Student: The target is a DUF2591 domain-containing protein from Herbaspirillum: MSTDRELLEMAAKAARVFATKEDFAARGWEWKISDDTDFDATSGTLQGTYIWYGSNGEVGGTDRFDWDPLADDGDAFRLLRQVDYGLLVEDGVVKIMNKLGGCVFFADISGADEMSVIRRAITSAAAAKAWSLP

The starting design is a 64-residue minibinder: SSLEELKKNGELFDWKDKKGNEKTAGDFELDPDDPDYRELMRRLNEAKSAKEFREVLKEYGIKV

Structure prediction before any mutation:
Amino acid sequence: MSTDRELLEMAAKAARVFATKEDFAARGWEWKISDDTDFDATSGTLQGTYIWYGSNGEVGGTDRFDWDPLADDGDAFRLLRQVDYGLLVEDGVVKIMNKLGGCVFFADISGADEMSVIRRAITSAAAAKAWSLP
Amino acid sequence: SSLEELKKNGELFDWKDKKGNEKTAGDFELDPDDPDYRELMRRLNEAKSAKEFREVLKEYGIKV
């Protein structure tokens, strides 16, 4: 339960997933993480807030979004791409690969929901990347 | 070197097997079927919390 919150927060840090910069640039918005926009225990998802700033630095508006790569295939795939990793599934194993072809994380998917295992492997690899950064 | 760049980017890290031998996860020469590497991955996948996940990394000598 609280386990997944910290995993999601670290994966988000690694990916800087809260910055959909094209949307921000088009609207003049700037992403901020604040105490008001963190993990929603009721939904079990990490929530972020887009904050629009006017030219004088005052808050002009806000918008919220849900993000959960453990449950949503799209969020997981975007996370995989954001951390610049690749995915290889073979012989009942999901492998997360770095850009030089090295395996940085893997999980057996035998006897389990394949997509749930894959999403968790992607998320775990991203979190591990964040924790290994200085 | 490219190994050092991968470490700085969090794409490669050192760890120790159960015998204390230095290993590198994600090393291109490291066989993913290595029993010690598989045990590390098994424990990471079975971790019940982010705290346990980090403790497994520390137990194997990975800097976190």

How does it sit on the target?

Tutor: It has no reliable predicted placement, so we cannot assign it any contacts. Every structure and binding outcome here is a computational judgment, not a measurement.

Student: Take the binder mutations K8E, R38K and N45R. Keep or toss, binding-wise?

Tutor: Toss; predicted binding worsens. K8E reverses a charge in helix 1, while in helix 2, R38K keeps a positive charge and N45R adds one. Neither design docks convincingly, so contacts cannot explain the drop. The starting design remains the current lead.

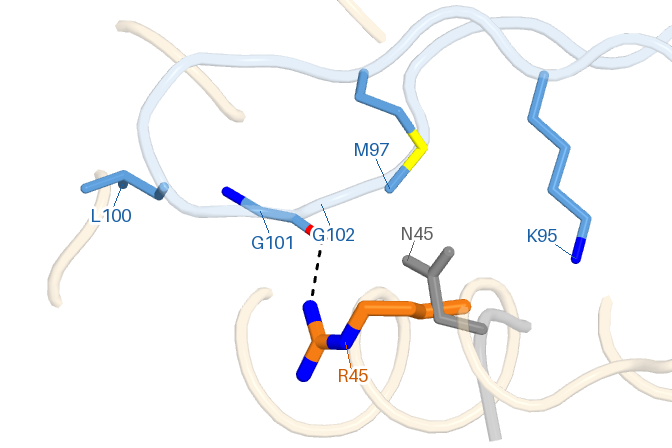
N45R near target K95, L100 and G102, with the old binder laid onto the new pose, the old side chain gray, the new one orange and target residues blue. Each close-up shows one of several predicted models, with close polar atoms joined by dashes; the discussion ignores those that don't recur across predictions.

Student: In the model, do A50S and R54F tighten or loosen the complex?

Tutor: They loosen the modelled complex and are dropped. Both lie in helix 3, where serine adds a hydroxyl and phenylalanine replaces a charge with an aromatic ring. The binder's placement stays uncertain, leaving no contacts to interpret.

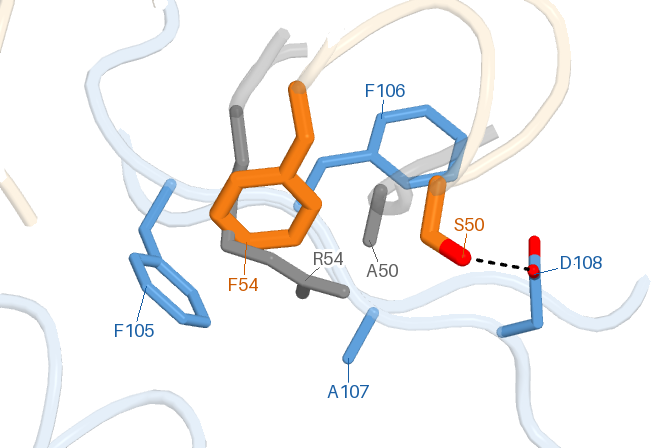
A50S and R54F near target F105, F106 and A107, with the old binder laid onto the new pose.

Student: If a design with P32M and A50S were built, would it beat the current lead?

Tutor: Probably not; it is predicted to fall short. P32M trades a rigid loop proline for a flexible, hydrophobic methionine, alongside the serine in helix 3. Again, no dependable pose emerges to tell us why.

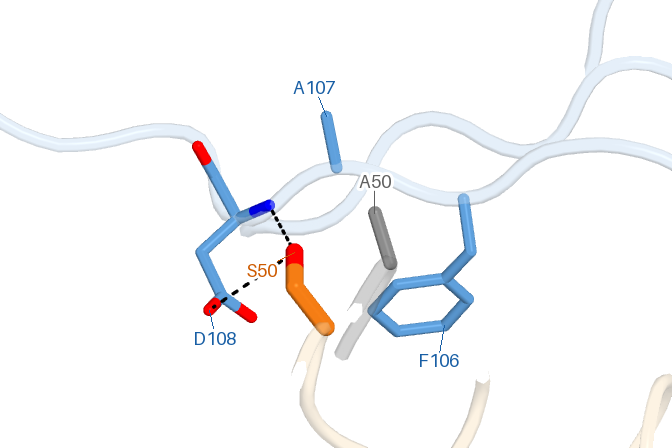
A50S near target F106, A107 and D108, with the old binder laid onto the new pose.

Student: Tell me what F28P, P32M and R54F do to the interaction.

Tutor: They tighten the predicted interaction, and this becomes the current lead. The binder now has a defined pose. Its loop residue P28 rests against the target's L100, G101 and G102 loop, M32 meets target K95, C103 and F106, and F54 lies against target M10 and W131.

Nonpolar side chains plausibly suit these largely hydrophobic patches. P32M and R54F each appear in an earlier losing design, but that does not isolate F28P, so credit belongs to the combination.

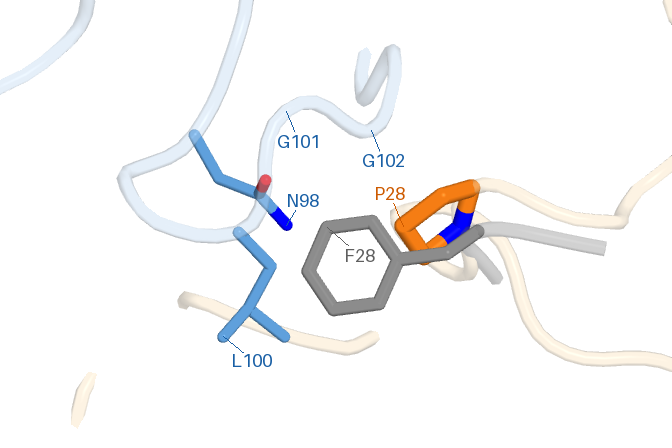
F28P beside target N98, L100, G101 and G102.

Student: Should P28Q, M32P and N45K be considered a gain-of-binding combination?

Tutor: No, predicted binding falls sharply, and the pose becomes uncertain. Besides replacing both new loop residues, this removes N45 in helix 2, which contacts target F105 and A107 and hydrogen-bonds to the backbone of target F106. A longer, charged lysine may not reproduce that fit, though any of the mutations could be responsible.

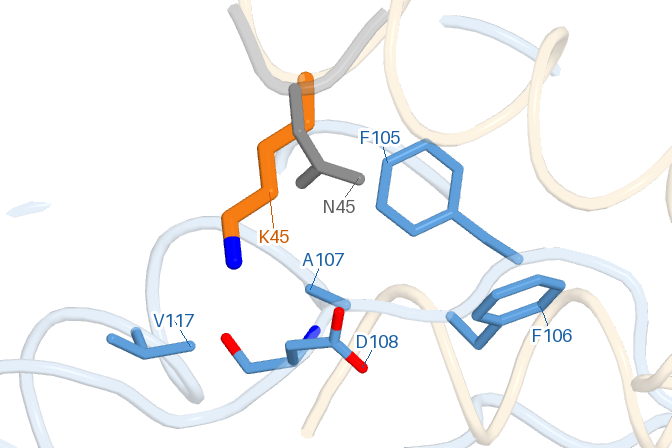
N45K near target F105, F106 and A107, with the variant laid onto the earlier pose.

Student: Keep or toss E11P, L57R and K63I?

Tutor: Toss; binding is predicted to be far worse, with no settled placement. In the current lead, loop residue E11 lies against target K99, and its backbone hydrogen-bonds to target N98. L57 in helix 3 contacts target W131, while K63 only grazes target W131 and S132. Proline restricts the backbone and lacks an amide hydrogen, and arginine puts a charge into a hydrophobic contact, so both are suspects.

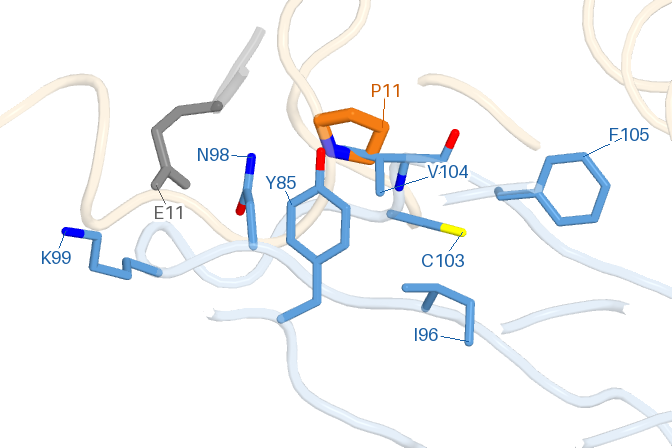
E11P near target Y85, N98 and K99, with the variant laid onto the earlier pose.

Student: Do N45Y, S49K and K58M tighten or loosen the modelled complex?

Tutor: They loosen it greatly in the prediction, and the binder loses its defined position. Tyrosine may be too bulky to preserve N45's hydrogen bond to the target backbone. The other mutations alter loop residue S49, which skims target T3, and K58 in helix 3, which leans on target W131. Their effects cannot be separated.

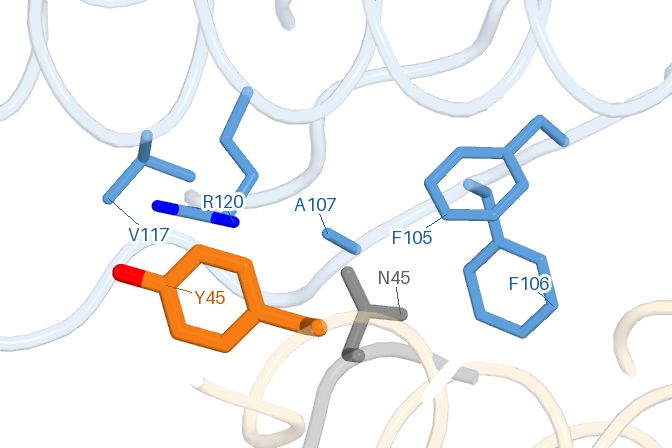
N45Y beside target F105, F106, A107 and R120.

Student: Would a design with Y37M, K51E and F54R beat the current lead?

Tutor: Probably not; it is expected to fall far short, and its docking is unreliable. Y37 in helix 2 contacts target F106 and hydrogen-bonds to the backbone of target C103, but methionine has no hydroxyl to offer. K51E puts a negative charge where lysine brushes target E6, itself negative. F54R removes the ring lying against target M10 and W131. Each could plausibly hurt.

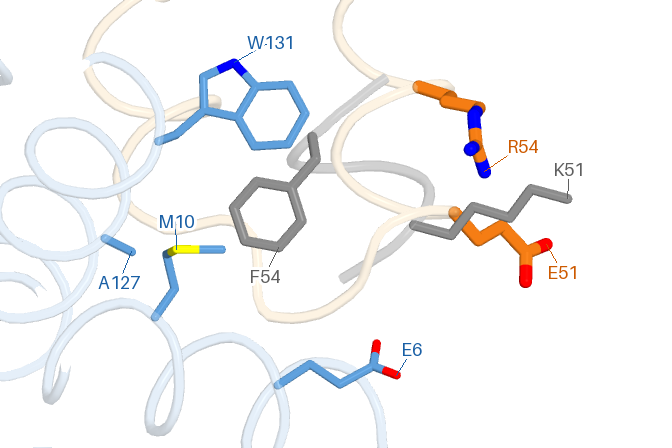
F54R and K51E near target E6, M10 and W131, with the variant laid onto the earlier pose.

Student: What do F13I and A50S do to the interaction?

Tutor: They tighten it greatly in the model, and both enter the current lead. A50 simply rests against target E6. S50 contacts target E6 and L7, hydrogen-bonds to the backbones of target T3 and L7, and also pairs its own backbone with that of T3. A small polar residue seems well suited to the start of this target helix.

In strand 1, F13 contacts target V104, A128, K129 and S132, whereas the smaller I13 keeps only S132. Elsewhere, binder F54 gains target A127 and binder I62 gains target S132, suggesting that the binder settles differently. Either mutation could contribute.

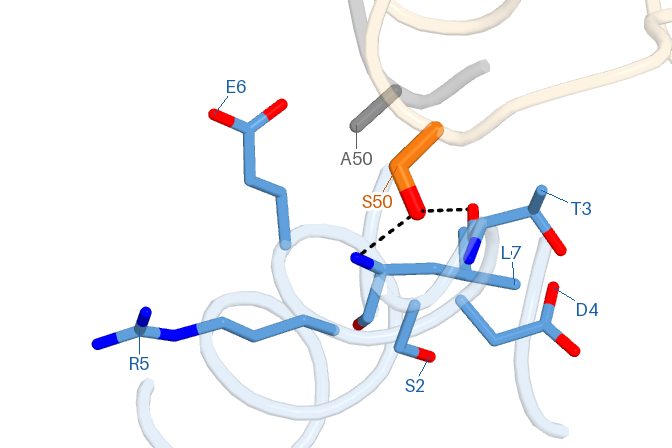
A50S beside target T3, E6 and L7.

Student: Does S50A with I62L count as a gain of binding?

Tutor: No, it is a large predicted loss. A50 keeps the backbone-to-backbone bond with target T3 and the contacts with target E6 and L7, but loses the hydroxyl's hydrogen bonds. In the binder's tail, I62 rests on target S132, whereas L62 only brushes target W131. Binder I13 also loses target S132. This fits a role for the serine, although the leucine's different branching may matter too.

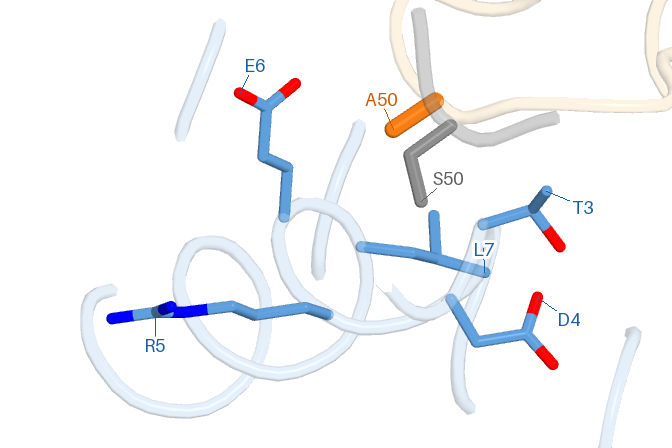
S50A beside target T3, E6 and L7.

Student: D14V and L30N: keep or toss?

Tutor: Keep; predicted binding improves, making this the current lead. Neither position 14 in strand 1 nor position 30 in a loop touches the target consistently, before or after, although binder E11 gains contact with target K99. Valine generally favors strands and asparagine often suits loops, so the benefit may come through the binder's own shape. The contacts alone do not explain it.

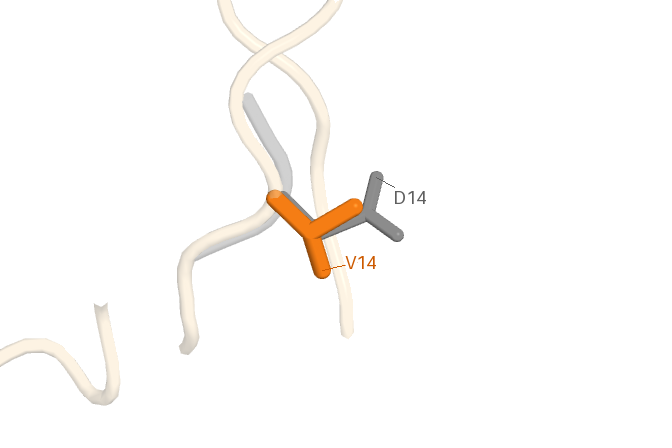
D14V, with no target residue close enough to be drawn.

Student: In the model, do G10L and P28K tighten or loosen the complex?

Tutor: The modelled complex loosens greatly and has no clear arrangement. Loop residue G10 sits just within reach of target Y85, K129, S132 and L133, where leucine may lack room or disfavor the backbone's bend. P28K replaces a compact ring against target L100 and G102 with a flexible, charged chain.

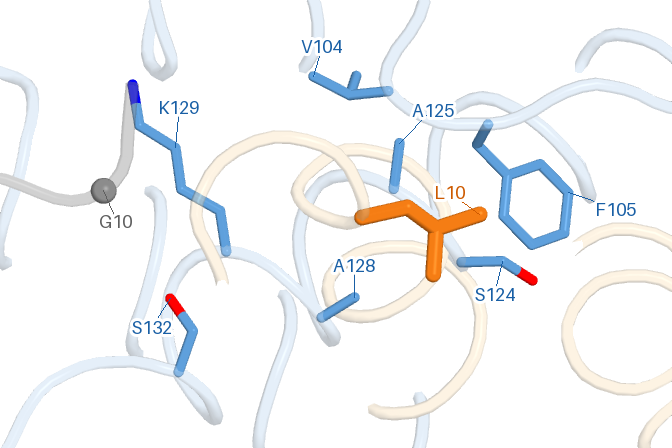
G10L near target A128, K129 and S132, with the variant laid onto the earlier pose.

Student: If built, would a design with D31P, M32P and F54R outdo the current lead?

Tutor: Probably not; predicted binding is far weaker, with no trustworthy pose. D31 has no steady target contact, but adjacent prolines could distort the loop that holds M32 against target C103 and F106. F54 by now touches target E6, L7, M10, A127 and W131, a mostly nonpolar patch that arginine probably fills poorly.

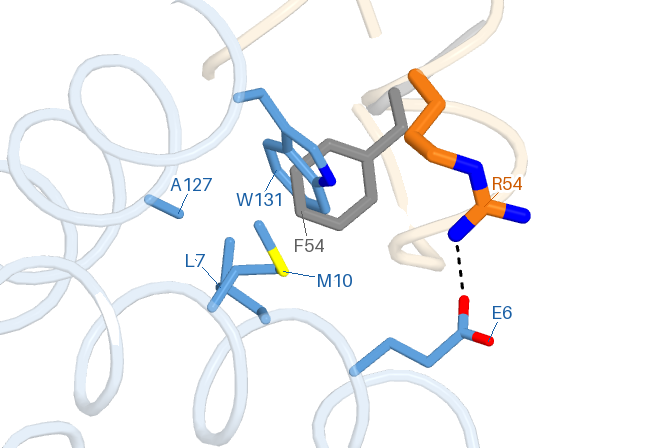
F54R beside target L7, M10, A127 and W131.

Student: Tell me what G10Q and M41R do to the interaction.

Tutor: They greatly loosen the predicted interaction, leaving the placement unresolved. M41 in helix 2 lies against target F105 and F106, and arginine would bring a charge that is costly to bury there. Glutamine also adds bulk where G10 skirts the target, so the blame cannot be assigned to either alone.

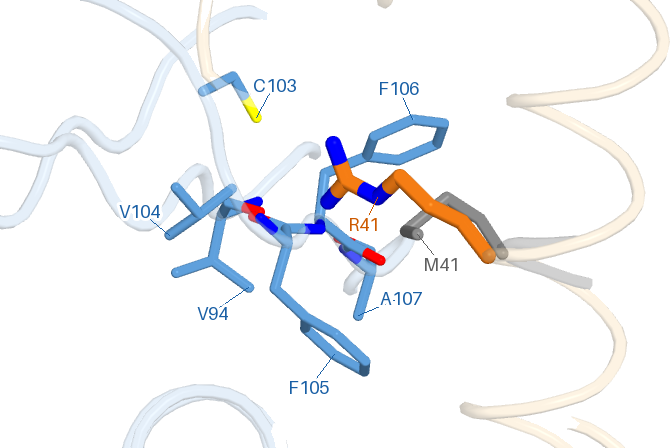
M41R near target F105 and F106, with the variant laid onto the earlier pose.

Student: Is a design with A25L, F53A and K63Y a gain-of-binding variant?

Tutor: No, computed binding drops steeply, and the pose is no longer dependable. F53A removes a helix 3 ring that contacts target L7 and S124, possibly leaving a cavity. A25L enlarges a strand 2 residue that just reaches target C103 and V104, and K63Y replaces a lysine resting on target W131. Lost packing and crowding are both possible.

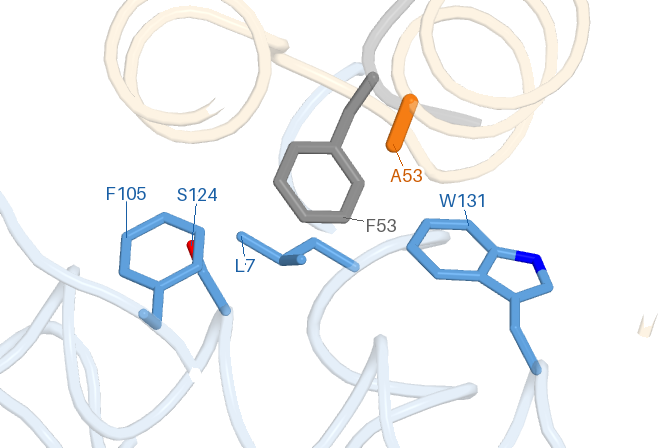
F53A beside target L7, F105, S124 and W131.

Student: Keep or toss G10F with F54R?

Tutor: Toss; binding is expected to be far worse, and the binder finds no clear position. Phenylalanine may crowd the glycine's spot near target K129 and S132, while position 54 loses its ring against target M10 and W131. Adding an aromatic group in one place need not compensate for removing one elsewhere.

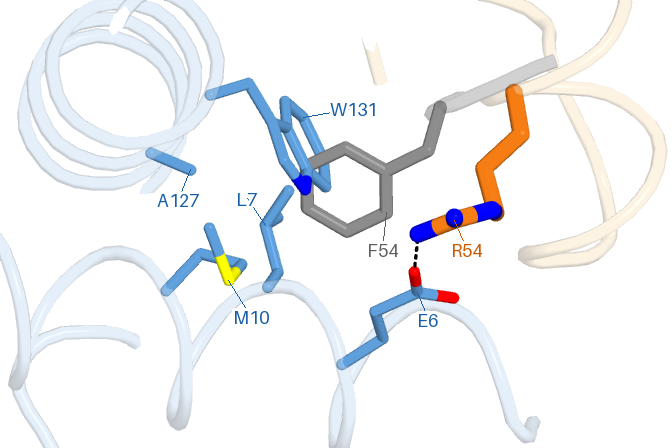
F54R with target E6, L7, M10, A127 and W131.

Student: Do F54R, I62F and K63V tighten or loosen the complex?

Tutor: They loosen it greatly in the model, though a pose survives. Of F54's target partners, R54 keeps only W131. F62 has no steady contact where I62 meets target W131 and S132, and V63 only grazes the W131 that supports K63. Binder S50 also loses packing against target L7, and binder L57 against target A128, suggesting that the disturbance spreads along helix 3.

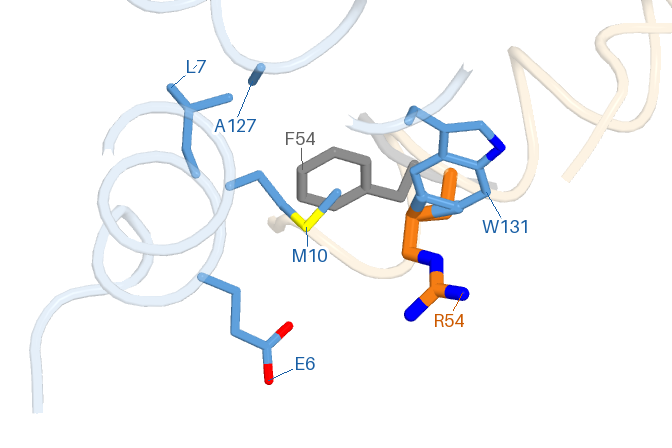
F54R near target E6, L7, M10, A127 and W131.

Student: Would N45M with K48T beat the current lead?

Tutor: Probably not; it is predicted to fall short. M45 keeps target F105 and A107 and reaches target R120 and A121, but loses asparagine's hydrogen bond to the backbone of target F106. Loop position 48 skims target T3 either way. Binder P28 gains target G101, while binder F54 loses target A127. The extra packing may not repay the lost hydrogen bond, though K48T could contribute.

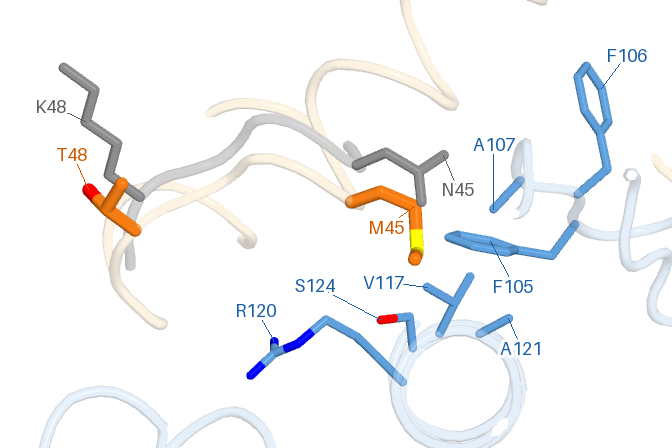
N45M and K48T near target F105, F106, A107, R120 and A121.

Student: Which design is best overall?

Tutor: The one carrying F13I, D14V, F28P, L30N, P32M, A50S and R54F. It has a confidently modelled interface and is predicted to bind far better than the start. Its sequence is: SSLEELKKNGELIVWKDKKGNEKTAGDPENDMDDPDYRELMRRLNEAKSSKEFFEVLKEYGIKV

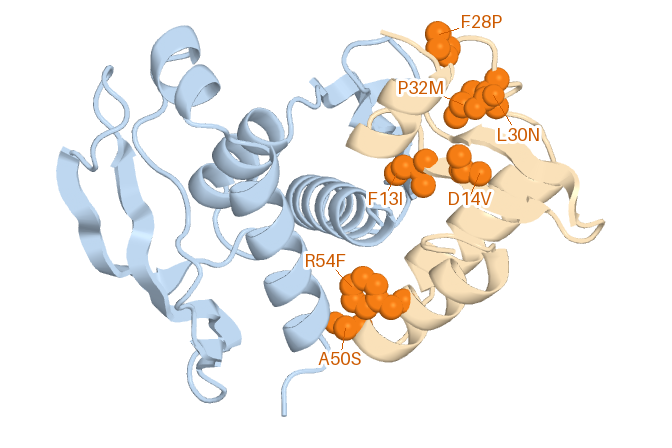
The whole final complex, with the target pale blue, the binder pale orange and side chains that differ from the start as orange spheres.

Student: What does this target want from a binder?

Tutor: The predictions favor hydrophobic packing supported by hydrogen bonds to the target's backbone, though every mutation comes in company, so individual roles are inferences.

Against the target's helices, around L7, M10 and W131, they favor binder aromatics at 53 and 54, aliphatic L57 and I62, and a small hydroxyl at 50 to reach target T3 and L7. Along the target's stretch from L100 to A107, they favor compact P28, nonpolar M32 and M41, and the hydrogen-bonding side chains of Y37 and N45. They also favor keeping the binder's G10 and E11, the latter forming a salt bridge with target K129 despite lying near the like-charged target D84.

They disfavor designs with arginine at 41, 54 or 57, added bulk at 10, proline at 11 or 32, or replacements that give up the hydrogen bonds at 37, 45 and 50.